The target is the B5 domain of the phenylalanine–tRNA ligase beta subunit from Mycoplasmopsis pulmonis.

Target sequence: DKKESFNFVWEDLNKFLNTDVKKMPHFNRVLKSLNILGFEFKDNKVYLPTYRHDIEHVQDILEEFLRFYGYENLVF

Starting nanobody (VHH), numbered sequentially along its chain: QLQLVESGGGLVQAGGSLRLSCTASGSTLLMGWFRQGPGKEREFVAVIFVSSGRTYYVDSVKGRFTISRDNAKNTLYLQMNSLKSEDTAVYYCAAKDLSDLAQGYWGKGTRVTVSS

Structure prediction before any mutation:
Amino acid sequence: DKKESFNFVWEDLNKFLNTDVKKMPHFNRVLKSLNILGFEFKDNKVYLPTYRHDIEHVQDILEEFLRFYGYENLVF
Amino acid sequence: QLQLVESGGGLVQAGGSLRLSCTASGSTLLMGWFRQGPGKEREFVAVIFVSSGRTYYVDSVKGRFTISRDNAKNTLYLQMNSLKSEDTAVYYCAAKDLSDLAQGYWGKGTRVTVSS
Repeated sequence: DKKESFNFVWEDLNKFLNTDVKKMPHFNRVLKSLNILGFEFKDNKVYLPTYRHDIEHVQDILEEFLRFYGYENLVF
Repeated sequence: QLQLVESGGGLVQAGGSLRLSCTASGSTLLMGWFRQGPGKEREFVAVIFVSSGRTYYVDSVKGRFTISRDNAKNTLYLQMNSLKSEDTAVYYCAAKDLSDLAQGYWGKGTRVTVSS
């Protein structure tokens, strides 16, 4: 089963969130939620669920992360 | 340096509607609205991702508020319907700049007062 993938490290999100995302409270809970949906993060890549054709860029991963984390936690 | 200018605040009766505007001086990655009610901490209201067009709302405003953007005018809107006294707050426009993704920007805010 081939999943589409693109280059991704969690550090790519740090600049959007102005923090080290892997050290945010509840990061592991959000990661587990994404894994359940079929996302896989390994080898400096994100592998996408086969039904998600709308995910093409780092910003799309940011959107998915924030959906589970909570948009009220956005830092501007 | 990105500048954000809000307008559209005012006094409105409960059940009424109001539309806020925010004009950005440059390109943005994402834009949003936050609000701070009397004696409360600032809270998230809504966000729009400029590239995808996707929008997200805090639960308390879903179905009543609509965030949108006019790309040609580089202007963010918040249409607020069925207003409640609990919506009384200073509403702030916020954005992240494409040229410096660590940089976040805030407007000075526009006051919305919902009278019973």

All structures and changes in binding described here are computed predictions, and none has been checked by experiment.

## Position 99

What does the swap S99→R do to the binder?

Predicted binding is about the same as for the reference, meaning the best design so far, so the starting sequence stays. Neither serine nor arginine makes lasting contact here, which may explain why the added charge counts for little. Elsewhere, binder V47 and K96 stop touching target L74 and F16, respectively, at no evident cost.

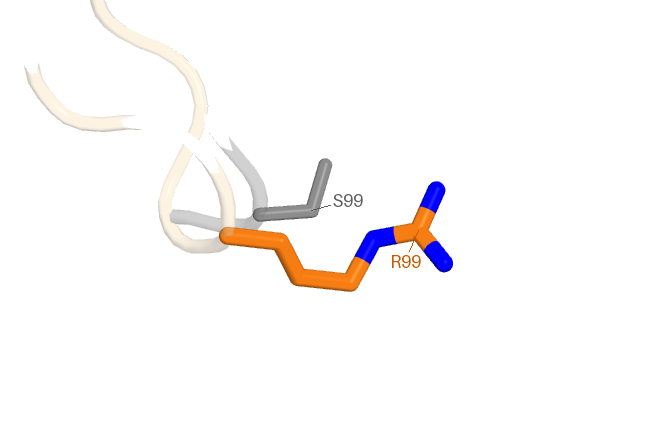
S99→R, with the old side chain in gray and the new in orange; target residues, blue in these close-ups, are too distant to appear here. Each close-up shows one of several predicted models, with close polar atoms joined by dashes; the description keeps to bonds found in a majority of the models.

## Position 30

Does a change as small as L30→I matter?

Yes, the mutant is predicted to bind more tightly and becomes the reference. Leucine rests against target F76, whereas isoleucine meets target F16 and L74, so branching nearer the backbone may fit this hydrophobic patch better. The backbone of binder D100 also gains a hydrogen bond to target K15, and binder A102 replaces L101 against target F16.

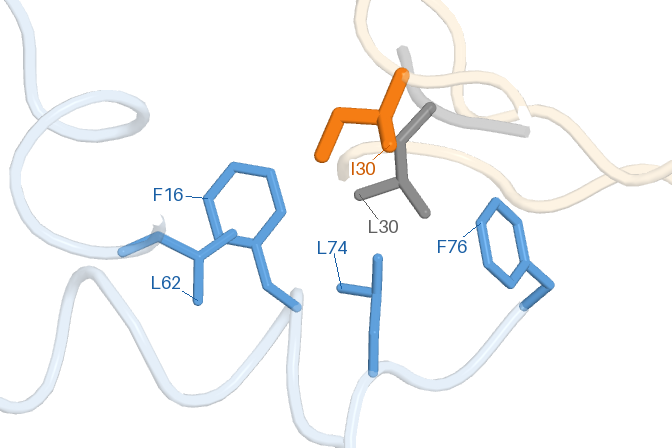
L30→I beside target F16, L62, L74 and F76.

## Position 49

What happens when F49→K trades a ring for a positive charge?

The swap is predicted to weaken binding greatly and is dropped. Binder F49 lies against target E63 and Y71. Lysine might seem a natural partner for the glutamate, but the mutant cannot be placed reliably on the target. The broad, flat ring probably gives support that a flexible, charged chain cannot.

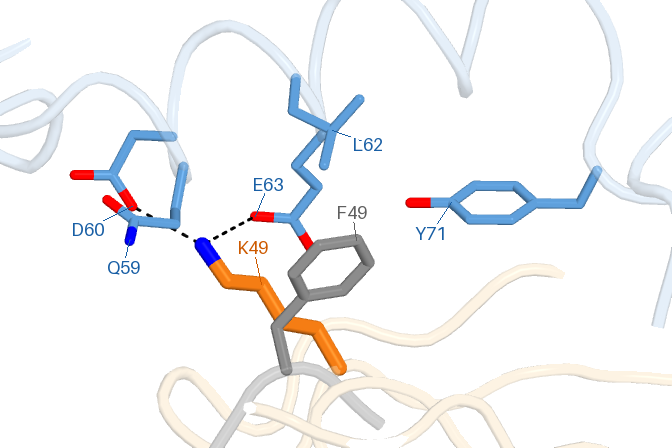
F49→K among target Q59, D60, L62, E63 and Y71.

## Position 96

How does the binder fare with K96→I?

It comes out behind in the prediction, so lysine stays. Binder K96 touches target F16 and F76 and hydrogen bonds to the backbone of target V75. Isoleucine is shorter and has no amino group to make that bond, a plausible cause, although the mutant's binding geometry is uncertain.

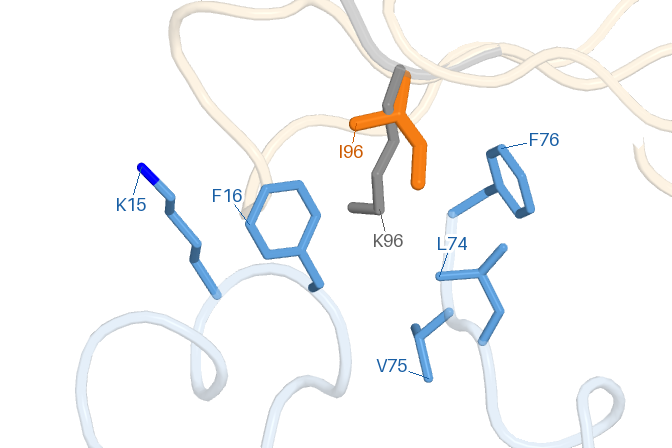
K96→I, overlaid on the reference pose, with target K15, F16, L74, V75 and F76.

## Isoleucine at 56

What is the effect of Y56→I?

This mutant is predicted to bind more weakly and is set aside. Binder Y56 both leans on target Y71 and hydrogen bonds to it. Isoleucine removes the ring and the hydroxyl together, and with no dependable model of the complex, either loss could be responsible.

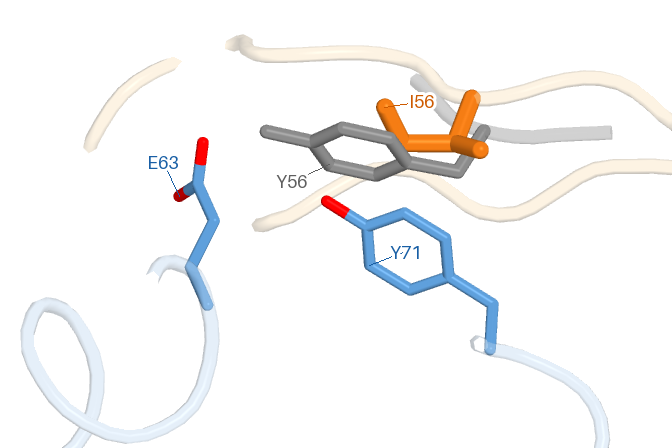
Y56→I near target E63 and Y71.

## Valine at 56

And what about a smaller side chain, with Y56→V?

Valine also falls behind the reference in the prediction, and tyrosine remains. No clear bound arrangement emerges. Like isoleucine, valine branches close to the backbone and lacks a flat face to offer target Y71, which suggests that hydrophobicity alone is not enough here.

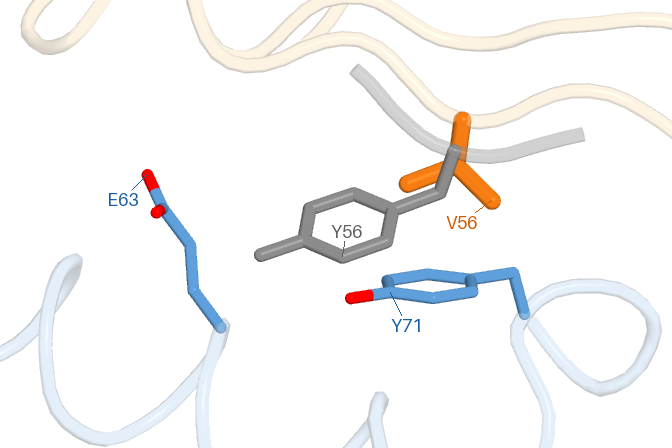
Y56→V near target E63 and Y71.

## Position 54

Where does R54→Y leave the design?

It lands far behind in the prediction and is not kept. Binder R54 forms salt bridges with target D54, E63 and E64, despite lying near the target's own positive R52. Tyrosine cannot pair charges with this acidic patch, and its rigid ring may fit poorly. Both are inferences, since the mutant's placement is unresolved.

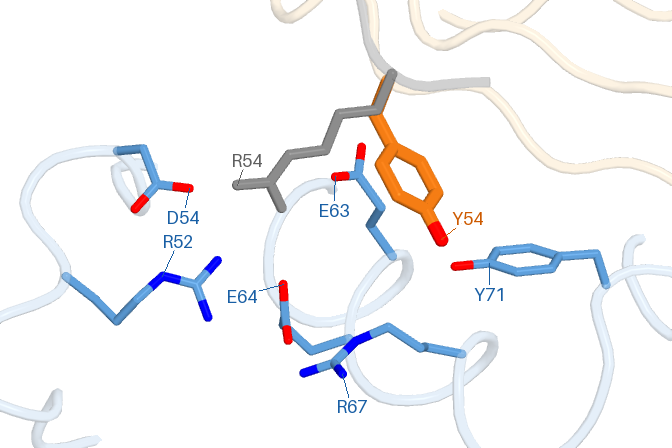
R54→Y, overlaid on the reference pose, with target R52, D54, E63, E64, R67 and Y71.

## Positions 51 and 52

What comes of making S51→R and S52→R together?

The pair is predicted to strengthen binding, and both swaps enter the reference. Binder S51 has no stable partner, while S52 hydrogen bonds to target E63. The new R51 forms salt bridges with target E56 and D60, touches target H57 and hydrogen bonds to the backbone of target D54. Binder R52 pairs with target D54, D60, E63 and E64 and hydrogen bonds to the D60 backbone.

Long, positive side chains appear to suit this acidic surface, even with target R52 nearby, though neither swap can be credited alone. The gain comes despite binder R54 losing its bridge to target E63 and binder D100 its bond to target K15. Binder L101 also takes over from A102 against target F16.

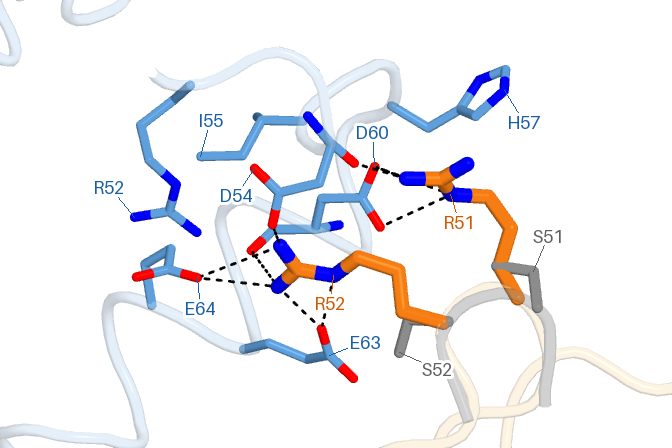
S51→R and S52→R with target R52, D54, I55, H57, D60, E63 and E64.

## Positions 30, 52, 56 and 101

How do I30→W, R52→Y, Y56→S and L101→V act in combination?

The mutant is predicted to bind much more weakly, and all four are discarded. Binder W30 touches target V75 in place of F16, L74 and F76. Binder Y52 meets target Q59 and loses the arginine's salt bridges, while binder S56 only grazes target R67 and Y71. Binder position 101 shifts from target F16 to K15 and N18, and binder R51 loses its bridge to target D60. With hydrophobic and charged contacts disturbed together, no single swap takes the blame.

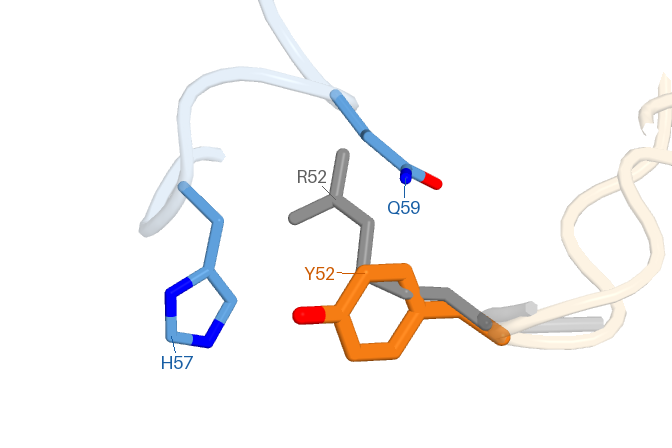
R52→Y, with the old binder overlaid on the new pose, beside target H57 and Q59.

## Positions 56 and 96

What if Y56→M is paired with K96→I?

Predicted binding weakens sharply, leaving the reference unchanged. There is no trustworthy pose, but the swaps remove the groups that hydrogen bond to target Y71 and the target V75 backbone. K96→I is already unfavorable by itself in an earlier reference, and losing the ring at binder position 56 may add to the cost.

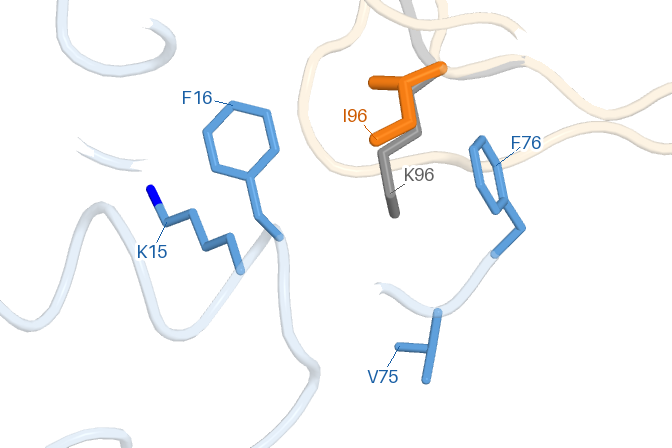
K96→I, overlaid on the reference pose, with target K15, F16, V75 and F76.

## Position 97

Does removing a negative charge through D97→T change anything?

The prediction is essentially level, and aspartate is retained. Neither residue engages the target consistently. Making the binder less negative seems to offer little when the side chain has no partner across the interface.

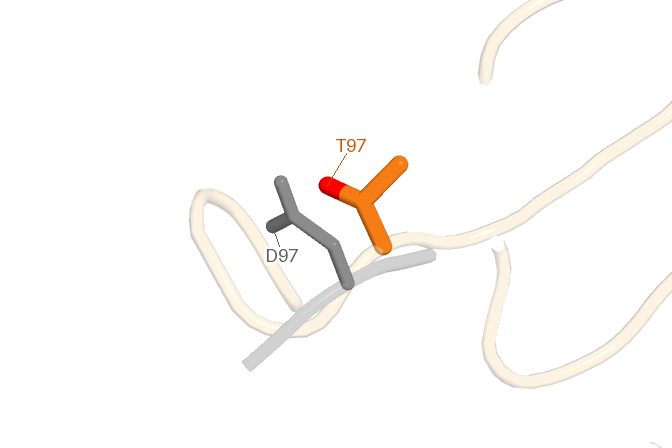
D97→T, with no target residue near enough to draw.

## Phenylalanine at 56

What happens when Y56→F removes just the hydroxyl?

The mutant ties with the reference in the prediction, so Y56 stays. Binder F56 loses the hydrogen bond to target Y71 but still lies against it, and a backbone hydrogen bond appears between binder A102 and target K15. Set beside isoleucine and valine, this suggests that the ring matters more than the hydroxyl.

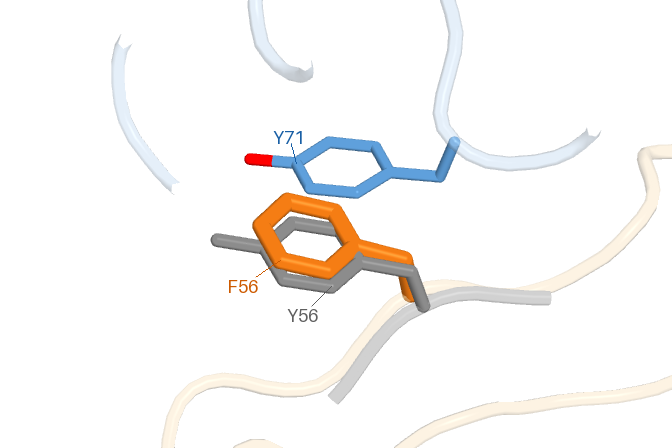
Y56→F beside target Y71.

## Positions 51, 52, 99 and 103

What follows from R51→S and R52→S along with S99→R and Q103→D?

This combination comes out far behind in the prediction and is rejected. It yields no convincing bound structure. Serines cannot form the salt bridges that binder R51 and R52 make with the target's acidic patch, which is the likeliest explanation. Binder S99 and Q103 have no regular target contacts, and S99→R alone is neutral in the starting design, but an effect of Q103→D cannot be excluded.

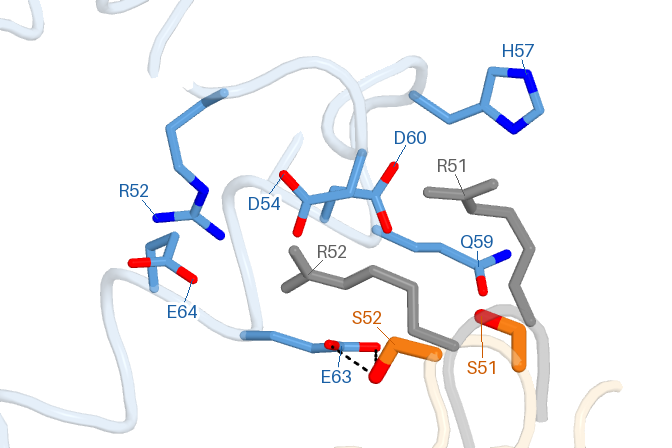
R51→S and R52→S with target R52, D54, H57, Q59, D60, E63 and E64.

## Position 102

How does A102→D compare with the reference?

Predicted binding hardly moves, and the swap is not carried forward. Alanine and aspartate both touch target K15, but no salt bridge appears despite the opposite charges. Binder W106 gains a hydrogen bond to the backbone of target F76, without a clear net benefit.

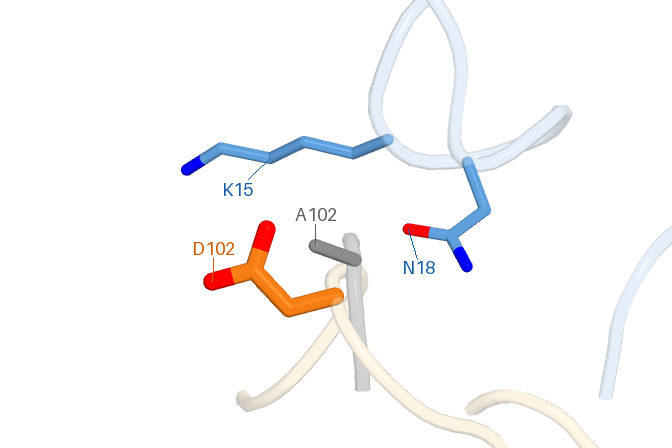
A102→D near target K15 and N18.

## Position 55

What does trimming a side chain with T55→A do?

It is predicted to strengthen binding, and this mutant becomes the reference. Neither residue has a persistent target contact, so direct interactions do not explain the result. The neighboring binder Y56 now touches and hydrogen bonds to target E63, and binder F44 gains contact with target Y71. The smaller side chain may let this face of the binder settle differently.

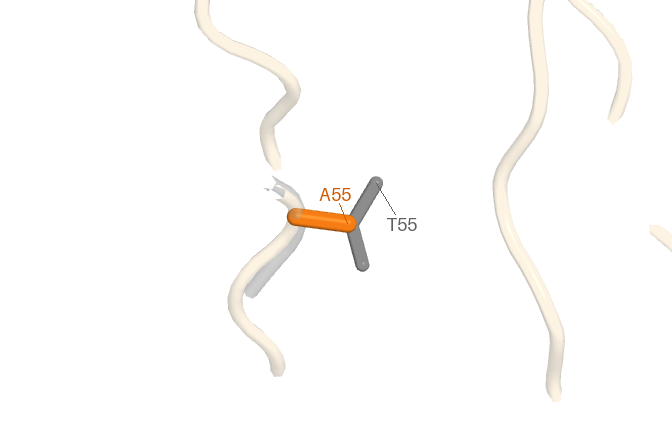
T55→A, with no target residue within drawing distance.

## Histidine at 56

With A55 in place, how does Y56→H fare?

Histidine comes out ahead in the prediction and is kept. In the reference, binder Y56 contacts target E63 and Y71 but hydrogen bonds only to E63. Binder H56 keeps those contacts and hydrogen bonds to both. Its compact ring appears to preserve the aromatic face while placing polar nitrogens within reach of each partner.

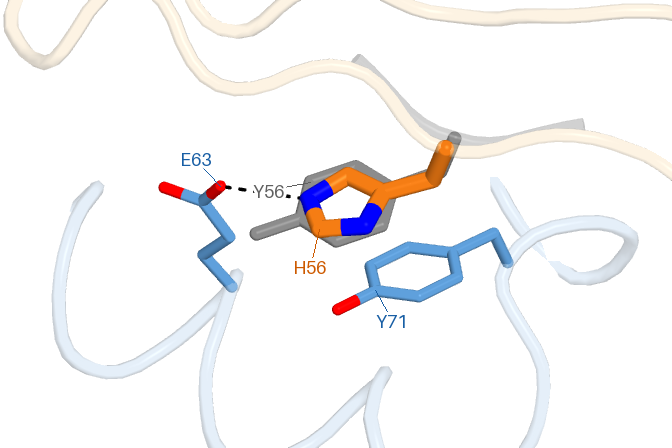
Y56→H with target E63 and Y71.

## Positions 29, 51, 54 and 95

What is the joint effect of L29→Q, R51→H, R54→K and A95→V?

The mutant is predicted to bind more tightly, and all four swaps are adopted. Binder Q29 keeps leucine's contact with target F16 but loses target Q59. Binder H51 exchanges salt bridges for hydrogen bonds to target E56 and D60, nestling against both and against target H57. Binder K54 merely brushes target D54 and E63, where arginine forms salt bridges, and V95, like alanine, scarcely reaches target F76.

Binder K96 also gains a hydrogen bond to the backbone of target K15. That bond and the fit of H51 may outweigh the lost charge pairs, but the swaps' contributions cannot be separated.

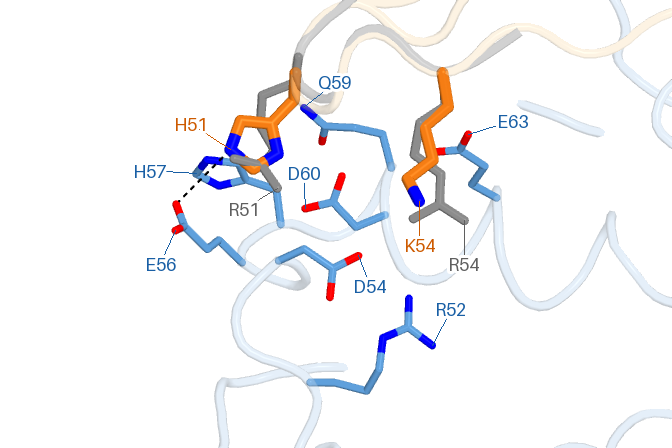
R51→H and R54→K with target R52, D54, E56, H57, Q59, D60 and E63.

## What the target wants

This last mutant is the best design overall and is predicted to bind far more tightly than the start. It carries L29→Q, L30→I, S51→H, S52→R, R54→K, T55→A, Y56→H and A95→V.

Final sequence: QLQLVESGGGLVQAGGSLRLSCTASGSTQIMGWFRQGPGKEREFVAVIFVHRGKAHYVDSVKGRFTISRDNAKNTLYLQMNSLKSEDTAVYYCAVKDLSDLAQGYWGKGTRVTVSS

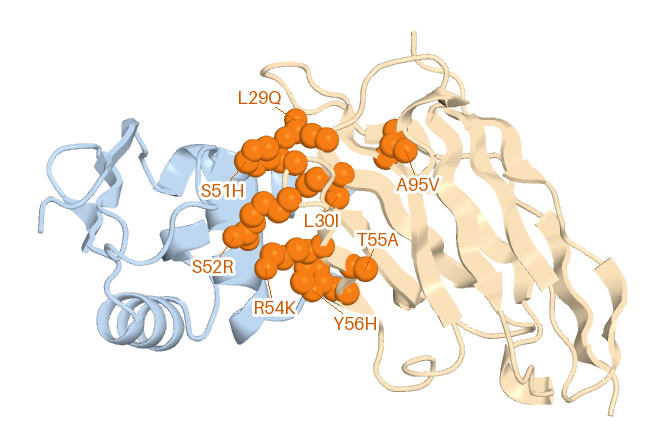
The final complex, with the target in pale blue, the binder in pale orange and side chains that differ from the start as orange spheres.

The predictions favor hydrophobic cover for target F16, Y71, L74 and F76, supplied by binder I30, F34, F44, V47, F49 and W106. At binder position 96 they favor lysine, which can lie along aromatic rings while hydrogen bonding to the target backbone. Binder position 56 does best with an aromatic ring, especially histidine, bonding to target E63 and Y71 with a small alanine next door at 55.

Facing the target's acidic D54, E56, D60, E63 and E64, the favored binder has arginine at 52 and a hydrogen bond donor, histidine or arginine, at 51. It also keeps a positive residue at 54, although the final lysine makes little contact.

The predictions argue against lysine at binder position 49, tyrosine at 54, isoleucine or valine at 56, isoleucine at 96 and a return to serines at 51 and 52. The charge changes tried at 97, 99 and 102 bring no predicted gain.